How an antibody Fv meets a helix-turn-helix domain: a design walk-through

The target is an HTH cro/C1-type domain-containing protein from Lactobacillaceae, and the sequence shown may be only one domain of it. Domains of this family are small helical bundles that typically bind DNA. The binder is an antibody Fv, made of a heavy chain variable domain (VH) and a light chain variable domain (VL). Every structure and every outcome here is computed, not measured, so experiments could tell a different story.

Target sequence: MEVIDTLATLHAERLKQGLSQRELADRIGMKQPQLAKIERLDSVPSFATLNRYAAGLGLKLKLSVIA

Starting design, VH then VL: VH: QVQLVESGGGLVKPGGSLRLSCAASGFTFSDYDMNWVRQAPGKGLEWVGRIDVKSDGYTTDHAAPVKGRFAISRDDSENTLYLQMNSLKTEDTAVYYCTTEADDVDSDDYSDTGVWGQGTMVTVSS VL: DIQMTQSPSSLSASVGDRVTITCRAGQSVRNYLNWYQQKPGKAPKLLIYAASRLQSGVPSRFSGSGSGTDFTLTISSLQREDFATYYCQQDKGPASFGGGTKVEIK

Folding the sequences together gives this model.
């Protein structure tokens, strides 16, 4: 659930900032259809891609392990 | 496989209207911003307009020569893109293509990208 | 609108020649620059995207370079099947195309 929650947070932040999928994809070095697949949860991005996504929105990601 | 098939072209008189369709298959159509591009006989390629995905409000943008005369719409449930052309002029005579954006080569969900349909011919003539 | 100036408008070359085609954008498009090949009676085919990335299935004799405003498509050793018209296209803003370069084989 952590990846799904992280993606939901990033998606909500993109919408809050008023960025289109095309504009954010451009900012993070991705094409618009790939961003759509990630936001629809049809594709699982690498951790590097998630970090670029977050950085494009001015956010930082922290990976932790819990029990 | 990814496929785009345009239809609805034909002969129309100046001032007339036509509606073009683009049937999509082989990919998740609703994920893609969609474009119309045209090519007059013996001439280069000219962008006509774009429609964004639902998540971006289906916002449209058009090239200046067609603004106010052409309207782009989509039906994601039917995997179909439309171009409504009104007040047609002889300079609108062209083959009309629908296209997708290129996909990211680094994607784990790699698919064929930069796909164009075969085009549909619109002739505007007296 | 970002204007795209493509040159030359046509050229003739022999099989085996190195061919270069240039494209200049009226303002920076960073690396959002595509190259297409179009043969008579056919739809355009994507060759290069993101200025320098080769599309799947495109022969390695095709390459792209440049960033910002100045871009080049190179065919390192022209083949008979490379007779076509080539277009650059920016996709940073609303798409726009260069005027095309017709490549004729002597």
């Amino acid at each position: 659930m952590e990846v799904i929650d992280t993606l939901a947070t990033l998606h909500a932040e993109r919408l809050k900032q008023g960025l289109s999928q095309r504009e954010l994809a451009d900012r993070i070095g991705m094409k618009q259809p790939q961003l759509a697949k990630i936001e629809r949860l049809d594709s699982v991005p690498s951790f590097a891609t998630l970090n670029r996504y977050a950085a494009g929105l001015g956010l930082k990601l922290k990976l932790s392990v819990i029990a | 496989q990814v496929q785009l098939v345009e239809s609805g072209g034909g002969l129309v008189k100046p001032g007339g209207s036509l509606r073009l369709s683009c049937a999509a298959s082989g990919f998740t159509f609703s994920d893609y911003d969609m474009n119309w591009v045209r090519q007059a006989p013996g001439k280069g390629l000219e962008w006509v307009g774009r429609i964004d995905v639902k998540s971006d409000g289906y916002t449209t943008d058009h090239a200046a020569p067609v603004k106010g005369r052409f309207a782009i719409s989509r039906d994601d449930s039917e995997n179909t893109l439309y171009l409504q052309m009104n007040s047609l002029k002889t300079e609108d005579t062209a083959v009309y293509y629908c296209t997708t954006e290129a996909d990211d080569v680094d994607s784990d969900d790699y698919s064929d990208t930069g796909v164009w349909g075969q085009g549909t011919m619109v002739t505007v003539s007296s | 609108d970002i204007q795209m100036t493509q040159s030359p408008s046509s050229l003739s070359a022999s099989v085996g020649d190195r061919v270069t085609i240039t494209c200049r954008a009226g303002q920076s498009v960073r690396n959002y620059l595509n190259w297409y090949q179009q043969k008579p009676g056919k739809a355009p085919k994507l060759l290069i995207y993101a200025a320098s990335r080769l599309q799947s299935g495109v022969p390695s004799r095709f390459s792209g370079s440049g960033s910002g405003t100045d871009f080049t498509l190179t065919i390192s050793s022209l083949q008979r099947e490379d007779f076509a018209t080539y277009y650059c296209q920016q996709d940073k803003g609303p798409a726009s195309f260069g005027g095309g370069t017709k490549v004729e084989i002597k």

Residues are numbered sequentially along each chain, so the numbers differ from the usual antibody schemes. The site on the target is mostly helical and rich in positive charge: Arg14, Arg22, Arg27, Lys31, Lys37 and Arg40 all belong to it. A few acids, Asp26, Glu39 and Asp42, are scattered among them, and Pro33 and Ala36 offer small nonpolar patches. The starting VH faces this surface with many aspartates. In the model, its Asp33 and Asp52 pair with target Arg22, Asp56 with Arg14, Asp31 with Arg40, and Asp103 with Lys37. VL sits at the edge, near target Asp26 and Lys31. Each design below is compared with the working design, meaning the best one so far.

The first design carries two VH mutations, Asp52Leu in CDR-H2 and Asp103Glu in CDR-H3. Asp52 forms a salt bridge with target Arg22, and Asp103 forms one with target Lys37. Once Asp52Leu and Asp103Glu are introduced, the binder is predicted to become weaker, and the working design stays as it was. The model doesn't place the new side chains reliably, so their contacts can't be read. A likely factor is that leucine has no charge to offer Arg22, whereas glutamate at 103 keeps its charge.

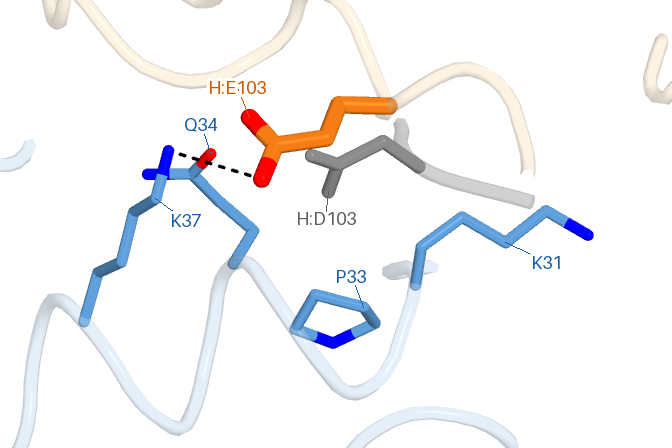
Close-up of VH Asp103Glu, old side chain gray and new one orange, with target residues Lys31, Pro33, Gln34 and Lys37 in blue. Each close-up shows one of several predicted models, with close polar atoms joined by dashes; the text goes by what most predictions agree on, which may be fewer bonds.

The next design changes one residue, VH Ser55Asp in CDR-H2. Ser55 makes a hydrogen bond to target Arg14. Given Ser55Asp, the model would expect binding that is improved, and the mutation is carried forward. Asp55 now forms a salt bridge with Arg14 and a hydrogen bond to target His11, though it also lies near the like charge of Glu39. The gain probably comes from putting a negative charge beside a positive one, and it appears to outweigh the unfavorable neighbor.

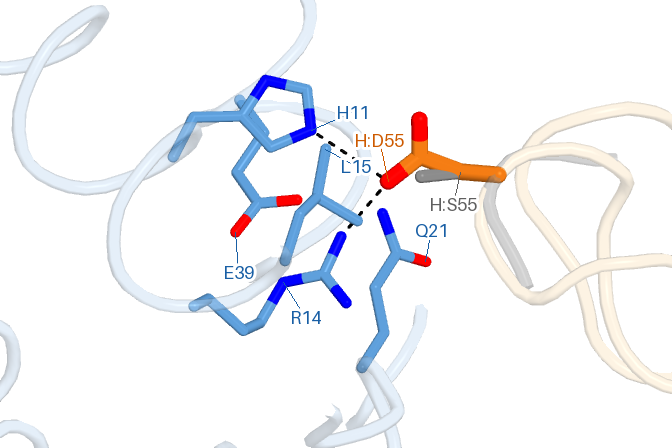
Close-up of VH Ser55Asp with target residues His11, Arg14, Leu15, Gln21 and Glu39.

Now consider VH Asp33Leu, in CDR-H1. Asp33 forms a salt bridge with target Arg22, packs against target Gln32, and hydrogen-bonds to Gln32 through its own backbone. In the Asp33Leu variant, the binder's hold on the target is predicted to be weaker, so the mutation is dropped. Leu33 keeps the backbone hydrogen bond and lies against both Arg22 and Gln32, but the salt bridge is gone. In this setting, the added nonpolar contact seems not to repay the lost charge pair.

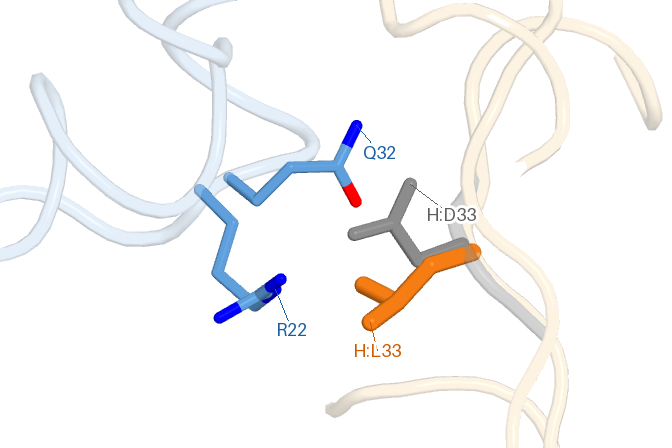
Close-up of VH Asp33Leu with target residues Arg22 and Gln32.

Another design tests the same position with VH Asp33Thr, alongside VL Lys92Ile in CDR-L3. Asp33 has the contacts just described, while VL Lys92 only grazes target Asp26. Once Asp33Thr and Lys92Ile are introduced, the binder is predicted to become much weaker, and neither is kept. The model gives no trustworthy placement for either new residue. Threonine can't pair with Arg22 as aspartate does, which may contribute, but the two mutations can't be separated.

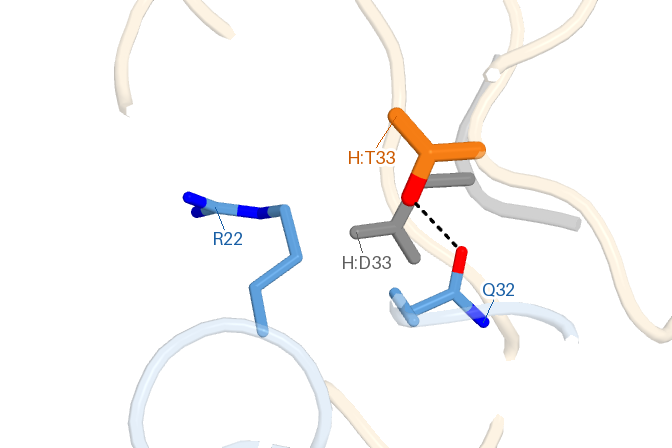
Close-up of VH Asp33Thr with target residues Arg22 and Gln32.

The following design joins VH Asp52Gln to VL Arg30Lys in CDR-L1. Asp52 pairs with target Arg22. VL Arg30 forms a salt bridge with target Asp26 and also hydrogen-bonds to that residue's backbone. Given Asp52Gln and Arg30Lys, the model would expect binding that is greatly diminished, and the working design stands. Again the new contacts can't be read with confidence. Glutamine is neutral, so the lost attraction to Arg22 is a reasonable suspect, while lysine at least preserves the positive charge facing Asp26.

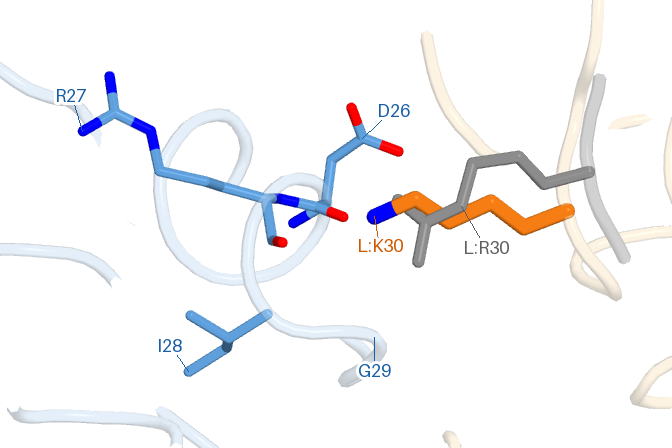
Close-up of VL Arg30Lys, the variant laid onto the earlier design's pose, with target residues Asp26, Arg27, Ile28 and Gly29.

Next come VH Asp31Tyr in CDR-H1 and VL Tyr32Leu in CDR-L1. VH Asp31 forms a salt bridge with target Arg40, packs on Ala36, and hydrogen-bonds to Gln32 through its backbone. VL Tyr32 packs on target Asp26 and Lys31 and hydrogen-bonds to the backbone of Met30. In the Asp31Tyr and Tyr32Leu variant, the binder's hold on the target is predicted to be stronger, and both mutations are carried forward. VH Tyr31 keeps the backbone bond, spreads over Ala36, Lys37, Arg40 and Asp42, and hydrogen-bonds to Asp42. VL Leu32 retains only the packing on Asp26. The broad aromatic contact at VH 31 may well be the helpful part, but the pair was tested together.

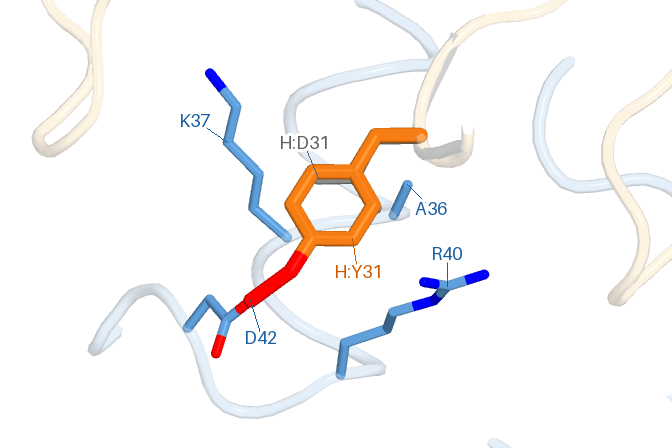
Close-up of VH Asp31Tyr with target residues Ala36, Lys37, Arg40 and Asp42.

VH Asp52Glu is tried by itself next. It lengthens the side chain and keeps the charge that Asp52 uses to pair with target Arg22. Once Asp52Glu is introduced, the binder is predicted to become neither tighter nor weaker, and the working design keeps Asp52. Glu52 makes only slight contact with Arg22 and Ser20, without a clear salt bridge. Asp33 still pairs with Arg22, which may be why the loss costs so little.

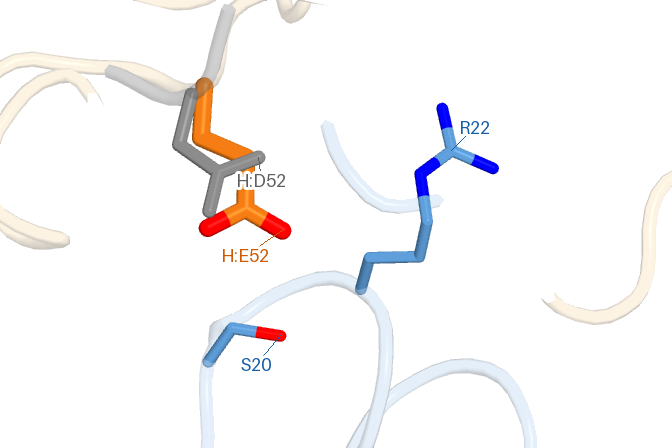
Close-up of VH Asp52Glu with target residues Ser20 and Arg22.

The design after that combines VH Asp33Asn with VH Asp108Tyr in CDR-H3. Asp33 still has its salt bridge with target Arg22 and its contacts with Gln32; Asp108 merely brushes Ser43 and Val44. Given Asp33Asn and Asp108Tyr, the model would expect binding that is diminished, and neither is adopted. Asn33 keeps the Gln32 contacts but not the salt bridge, and Tyr108 gains little, skimming Gln34 and Ser43. Elsewhere, Asp52 loses its pairing with Arg22 and Glu101 loses its pairing with Lys31. Leaving Arg22 without a charge partner is a plausible cause.

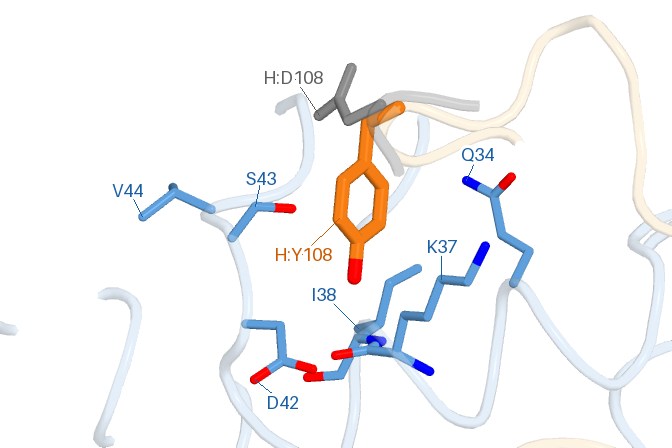
Close-up of VH Asp108Tyr with target residues Gln34, Lys37, Ile38, Asp42, Ser43 and Val44.

VH Asp56Gln, in CDR-H2, is then paired with VL Leu32Ile. Asp56 forms a salt bridge with target Arg14, packs on Ser20 and Gln21, and hydrogen-bonds to the backbone of Gln21. VL Leu32 packs on target Asp26. In the Asp56Gln and Leu32Ile variant, the binder's hold on the target is predicted to be much weaker, and both are set aside. Gln56 still packs on Ser20 and Gln21, but has only a hydrogen bond to Arg14 in place of the salt bridge. VL Ile32 packs on Asp26 much as leucine did. Asp55 also swings its salt bridge from Arg14 to Arg40. The lost charge at 56 is the likelier culprit, though the pairing leaves room for doubt.

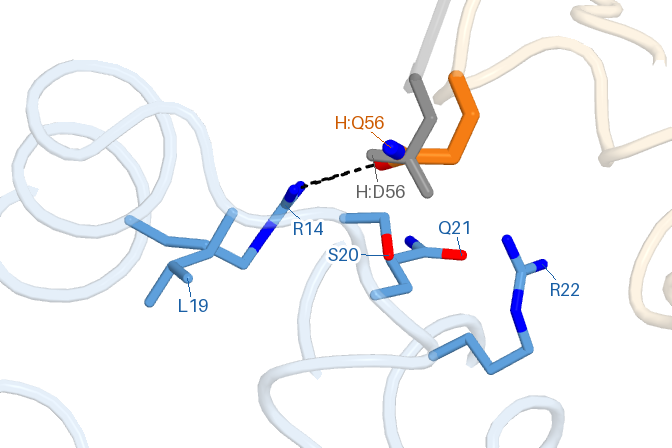
Close-up of VH Asp56Gln with target residues Arg14, Leu19, Ser20, Gln21 and Arg22.

Two mutations seen earlier now appear together: VH Asp33Leu and VH Asp52Glu. In the working design, both aspartates pair with target Arg22. Once Asp33Leu and Asp52Glu are introduced, the binder is predicted to become tighter, and both are carried forward. Leu33 packs on Arg22 and Gln32 and keeps its backbone bond to Gln32, while Glu52 now forms the salt bridge with Arg22. Asp55 moves its salt bridge from Arg14 to Arg40. A reasonable reading is that Glu52 supplies the charge while Leu33 adds nonpolar contact. Still, Asp33Leu was first tested before Tyr31 was present, so that change in background may matter too.

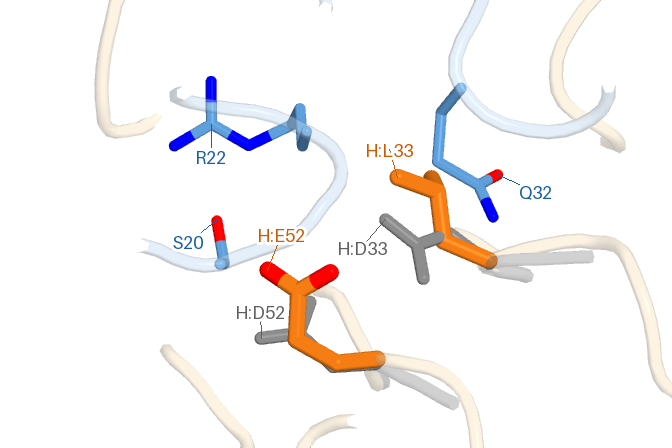
Close-up of VH Asp33Leu and Asp52Glu with target residues Ser20, Arg22 and Gln32.

The next design has VH Asp104Gln in CDR-H3 and VL Leu32Lys. Asp104 packs on target Lys31, and VL Leu32 on target Asp26. Given Asp104Gln and Leu32Lys, the model would expect binding that is greatly diminished, so the working design is unchanged. Gln104 still packs on Lys31, but VL Lys32 sits near that same lysine. Contacts from VH Ser107 and Asp108 to Gln34, Lys37 and Ser43 are lost as well. Repulsion between the two lysines probably contributes.

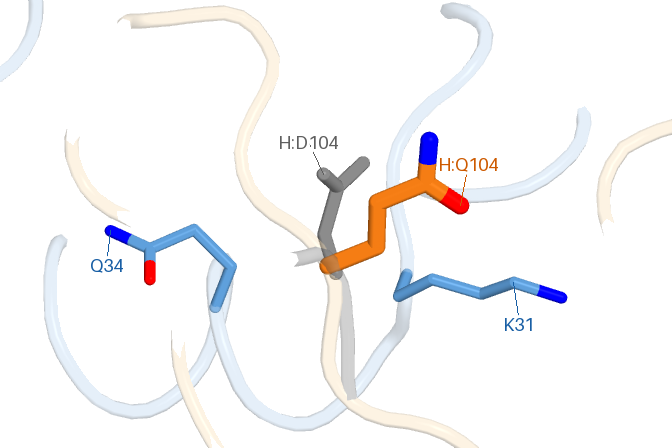
Close-up of VH Asp104Gln with target residues Lys31 and Gln34.

VH Tyr31Gln and VH Asp56Glu follow. Tyr31 covers target Ala36, Lys37, Arg40 and Asp42, and Asp56 holds Arg14 and the backbone of Gln21. In the Tyr31Gln and Asp56Glu variant, the binder's hold on the target is predicted to be much weaker, and neither is retained. With no dependable placement for the new residues, the contacts don't explain the drop. Glutamine does lack tyrosine's aromatic ring, and that may be part of it.

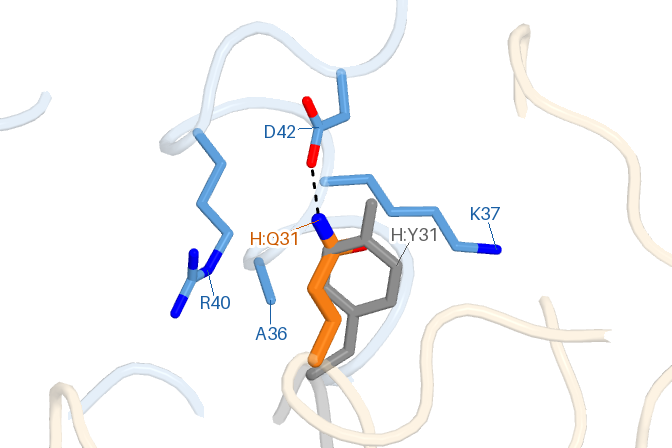
Close-up of VH Tyr31Gln with target residues Ala36, Lys37, Arg40 and Asp42.

Next, VH Ser30Tyr joins VH Tyr31Phe, both in CDR-H1. Ser30 hydrogen-bonds to target Arg40 through both its side chain and its backbone; Tyr31 has the contacts already described. Once Ser30Tyr and Tyr31Phe are introduced, the binder is predicted to become weaker, and the working design stays. Tyr30 packs on Arg40 without those hydrogen bonds. Phe31 keeps tyrosine's packing but, having no hydroxyl, loses the hydrogen bond to Asp42. These lost polar contacts may explain the result, with the share of each unknown.

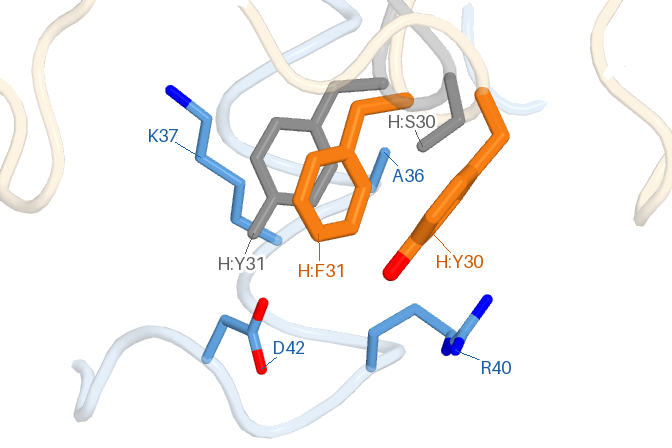
Close-up of VH Tyr31Phe and Ser30Tyr with target residues Ala36, Lys37, Arg40 and Asp42.

Two acids are then neutralized, through VH Glu52Gln and VH Glu101Ser in CDR-H3. Glu52 pairs with target Arg22; Glu101 pairs with Lys31 and packs on it and on Pro33. Given Glu52Gln and Glu101Ser, the model would expect binding that is greatly diminished, and both are rejected. Gln52 and Ser101 hardly make contact, and Asp103 loses its salt bridge with Lys37. Removing two negative charges from a basic surface is the probable reason.

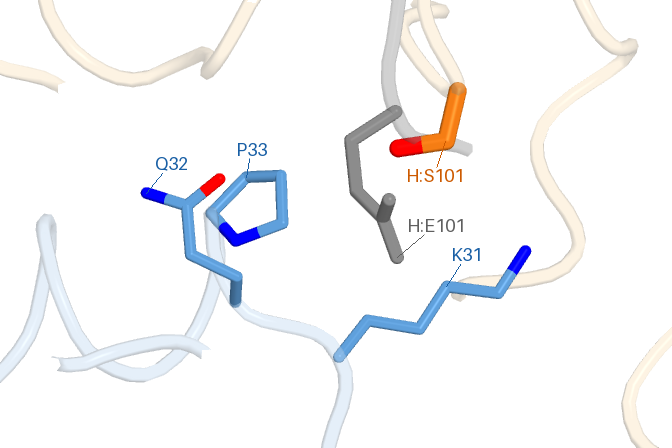
Close-up of VH Glu101Ser with target residues Lys31, Gln32 and Pro33.

VH Asp56Asn, a single mutation, replaces the charged group with a neutral one of nearly the same size. Asp56 has its salt bridge with target Arg14, its bond to the Gln21 backbone, and its packing on Ser20 and Gln21. In the Asp56Asn variant, the binder's hold on the target is predicted to be much weaker, and Asp56 remains. Asn56 packs only on Ser20. Since size barely changes, the missing charge is the natural explanation.

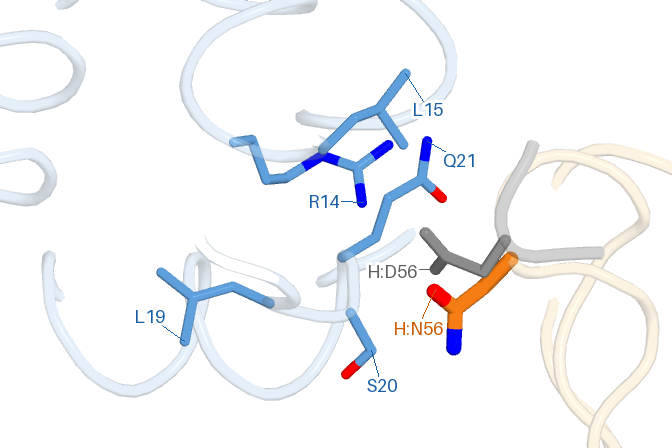
Close-up of VH Asp56Asn with target residues Arg14, Leu15, Leu19, Ser20 and Gln21.

The best design overall is therefore the one carrying Asp31Tyr, Asp33Leu, Asp52Glu and Ser55Asp in VH, and Tyr32Leu in VL. It is predicted to bind far better than the start, although its modelled interface is only moderately certain.

Best design, VH then VL: VH: QVQLVESGGGLVKPGGSLRLSCAASGFTFSYYLMNWVRQAPGKGLEWVGRIEVKDDGYTTDHAAPVKGRFAISRDDSENTLYLQMNSLKTEDTAVYYCTTEADDVDSDDYSDTGVWGQGTMVTVSS VL: DIQMTQSPSSLSASVGDRVTITCRAGQSVRNLLNWYQQKPGKAPKLLIYAASRLQSGVPSRFSGSGSGTDFTLTISSLQREDFATYYCQQDKGPASFGGGTKVEIK

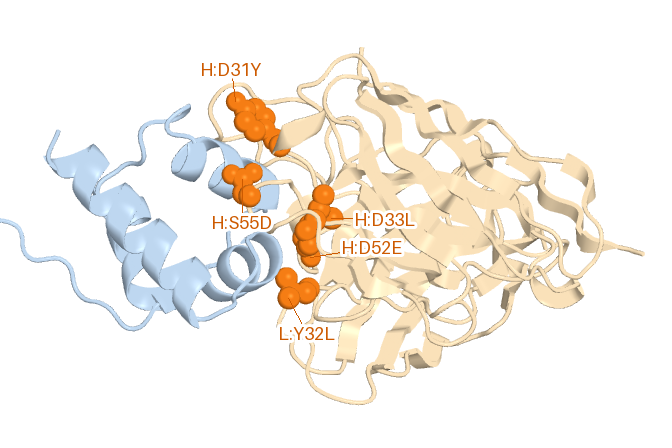
The whole final complex, target pale blue and binder pale orange, with the side chains that differ from the start as orange spheres.

What does this target want from a binder? The predictions favor a VH that meets its basic surface with well-placed acids. Position 56 calls for aspartate: Asn56 alone costs a great deal, and Gln56 and Glu56 fare badly in company. Position 52 favors an acid facing Arg22, since designs with leucine or glutamine there fall, always alongside another mutation. Aspartate at 55 is a clear gain over serine. In CDR-H3, keeping Glu101, Asp103 and Asp104 near Lys31 and Lys37 looks prudent, though none was tested alone.

Position 31 appears to suit tyrosine, which combines broad packing with a hydrogen bond to Asp42. Position 33 depends on its surroundings: leucine is favored with Glu52 and Tyr31 present, but not in the earlier design. On VL, leucine at 32 is acceptable, and a lysine near Lys31 is best avoided. Above all, the predictions advise against neutralizing an acid that pairs with an arginine or lysine unless another acid takes over its role.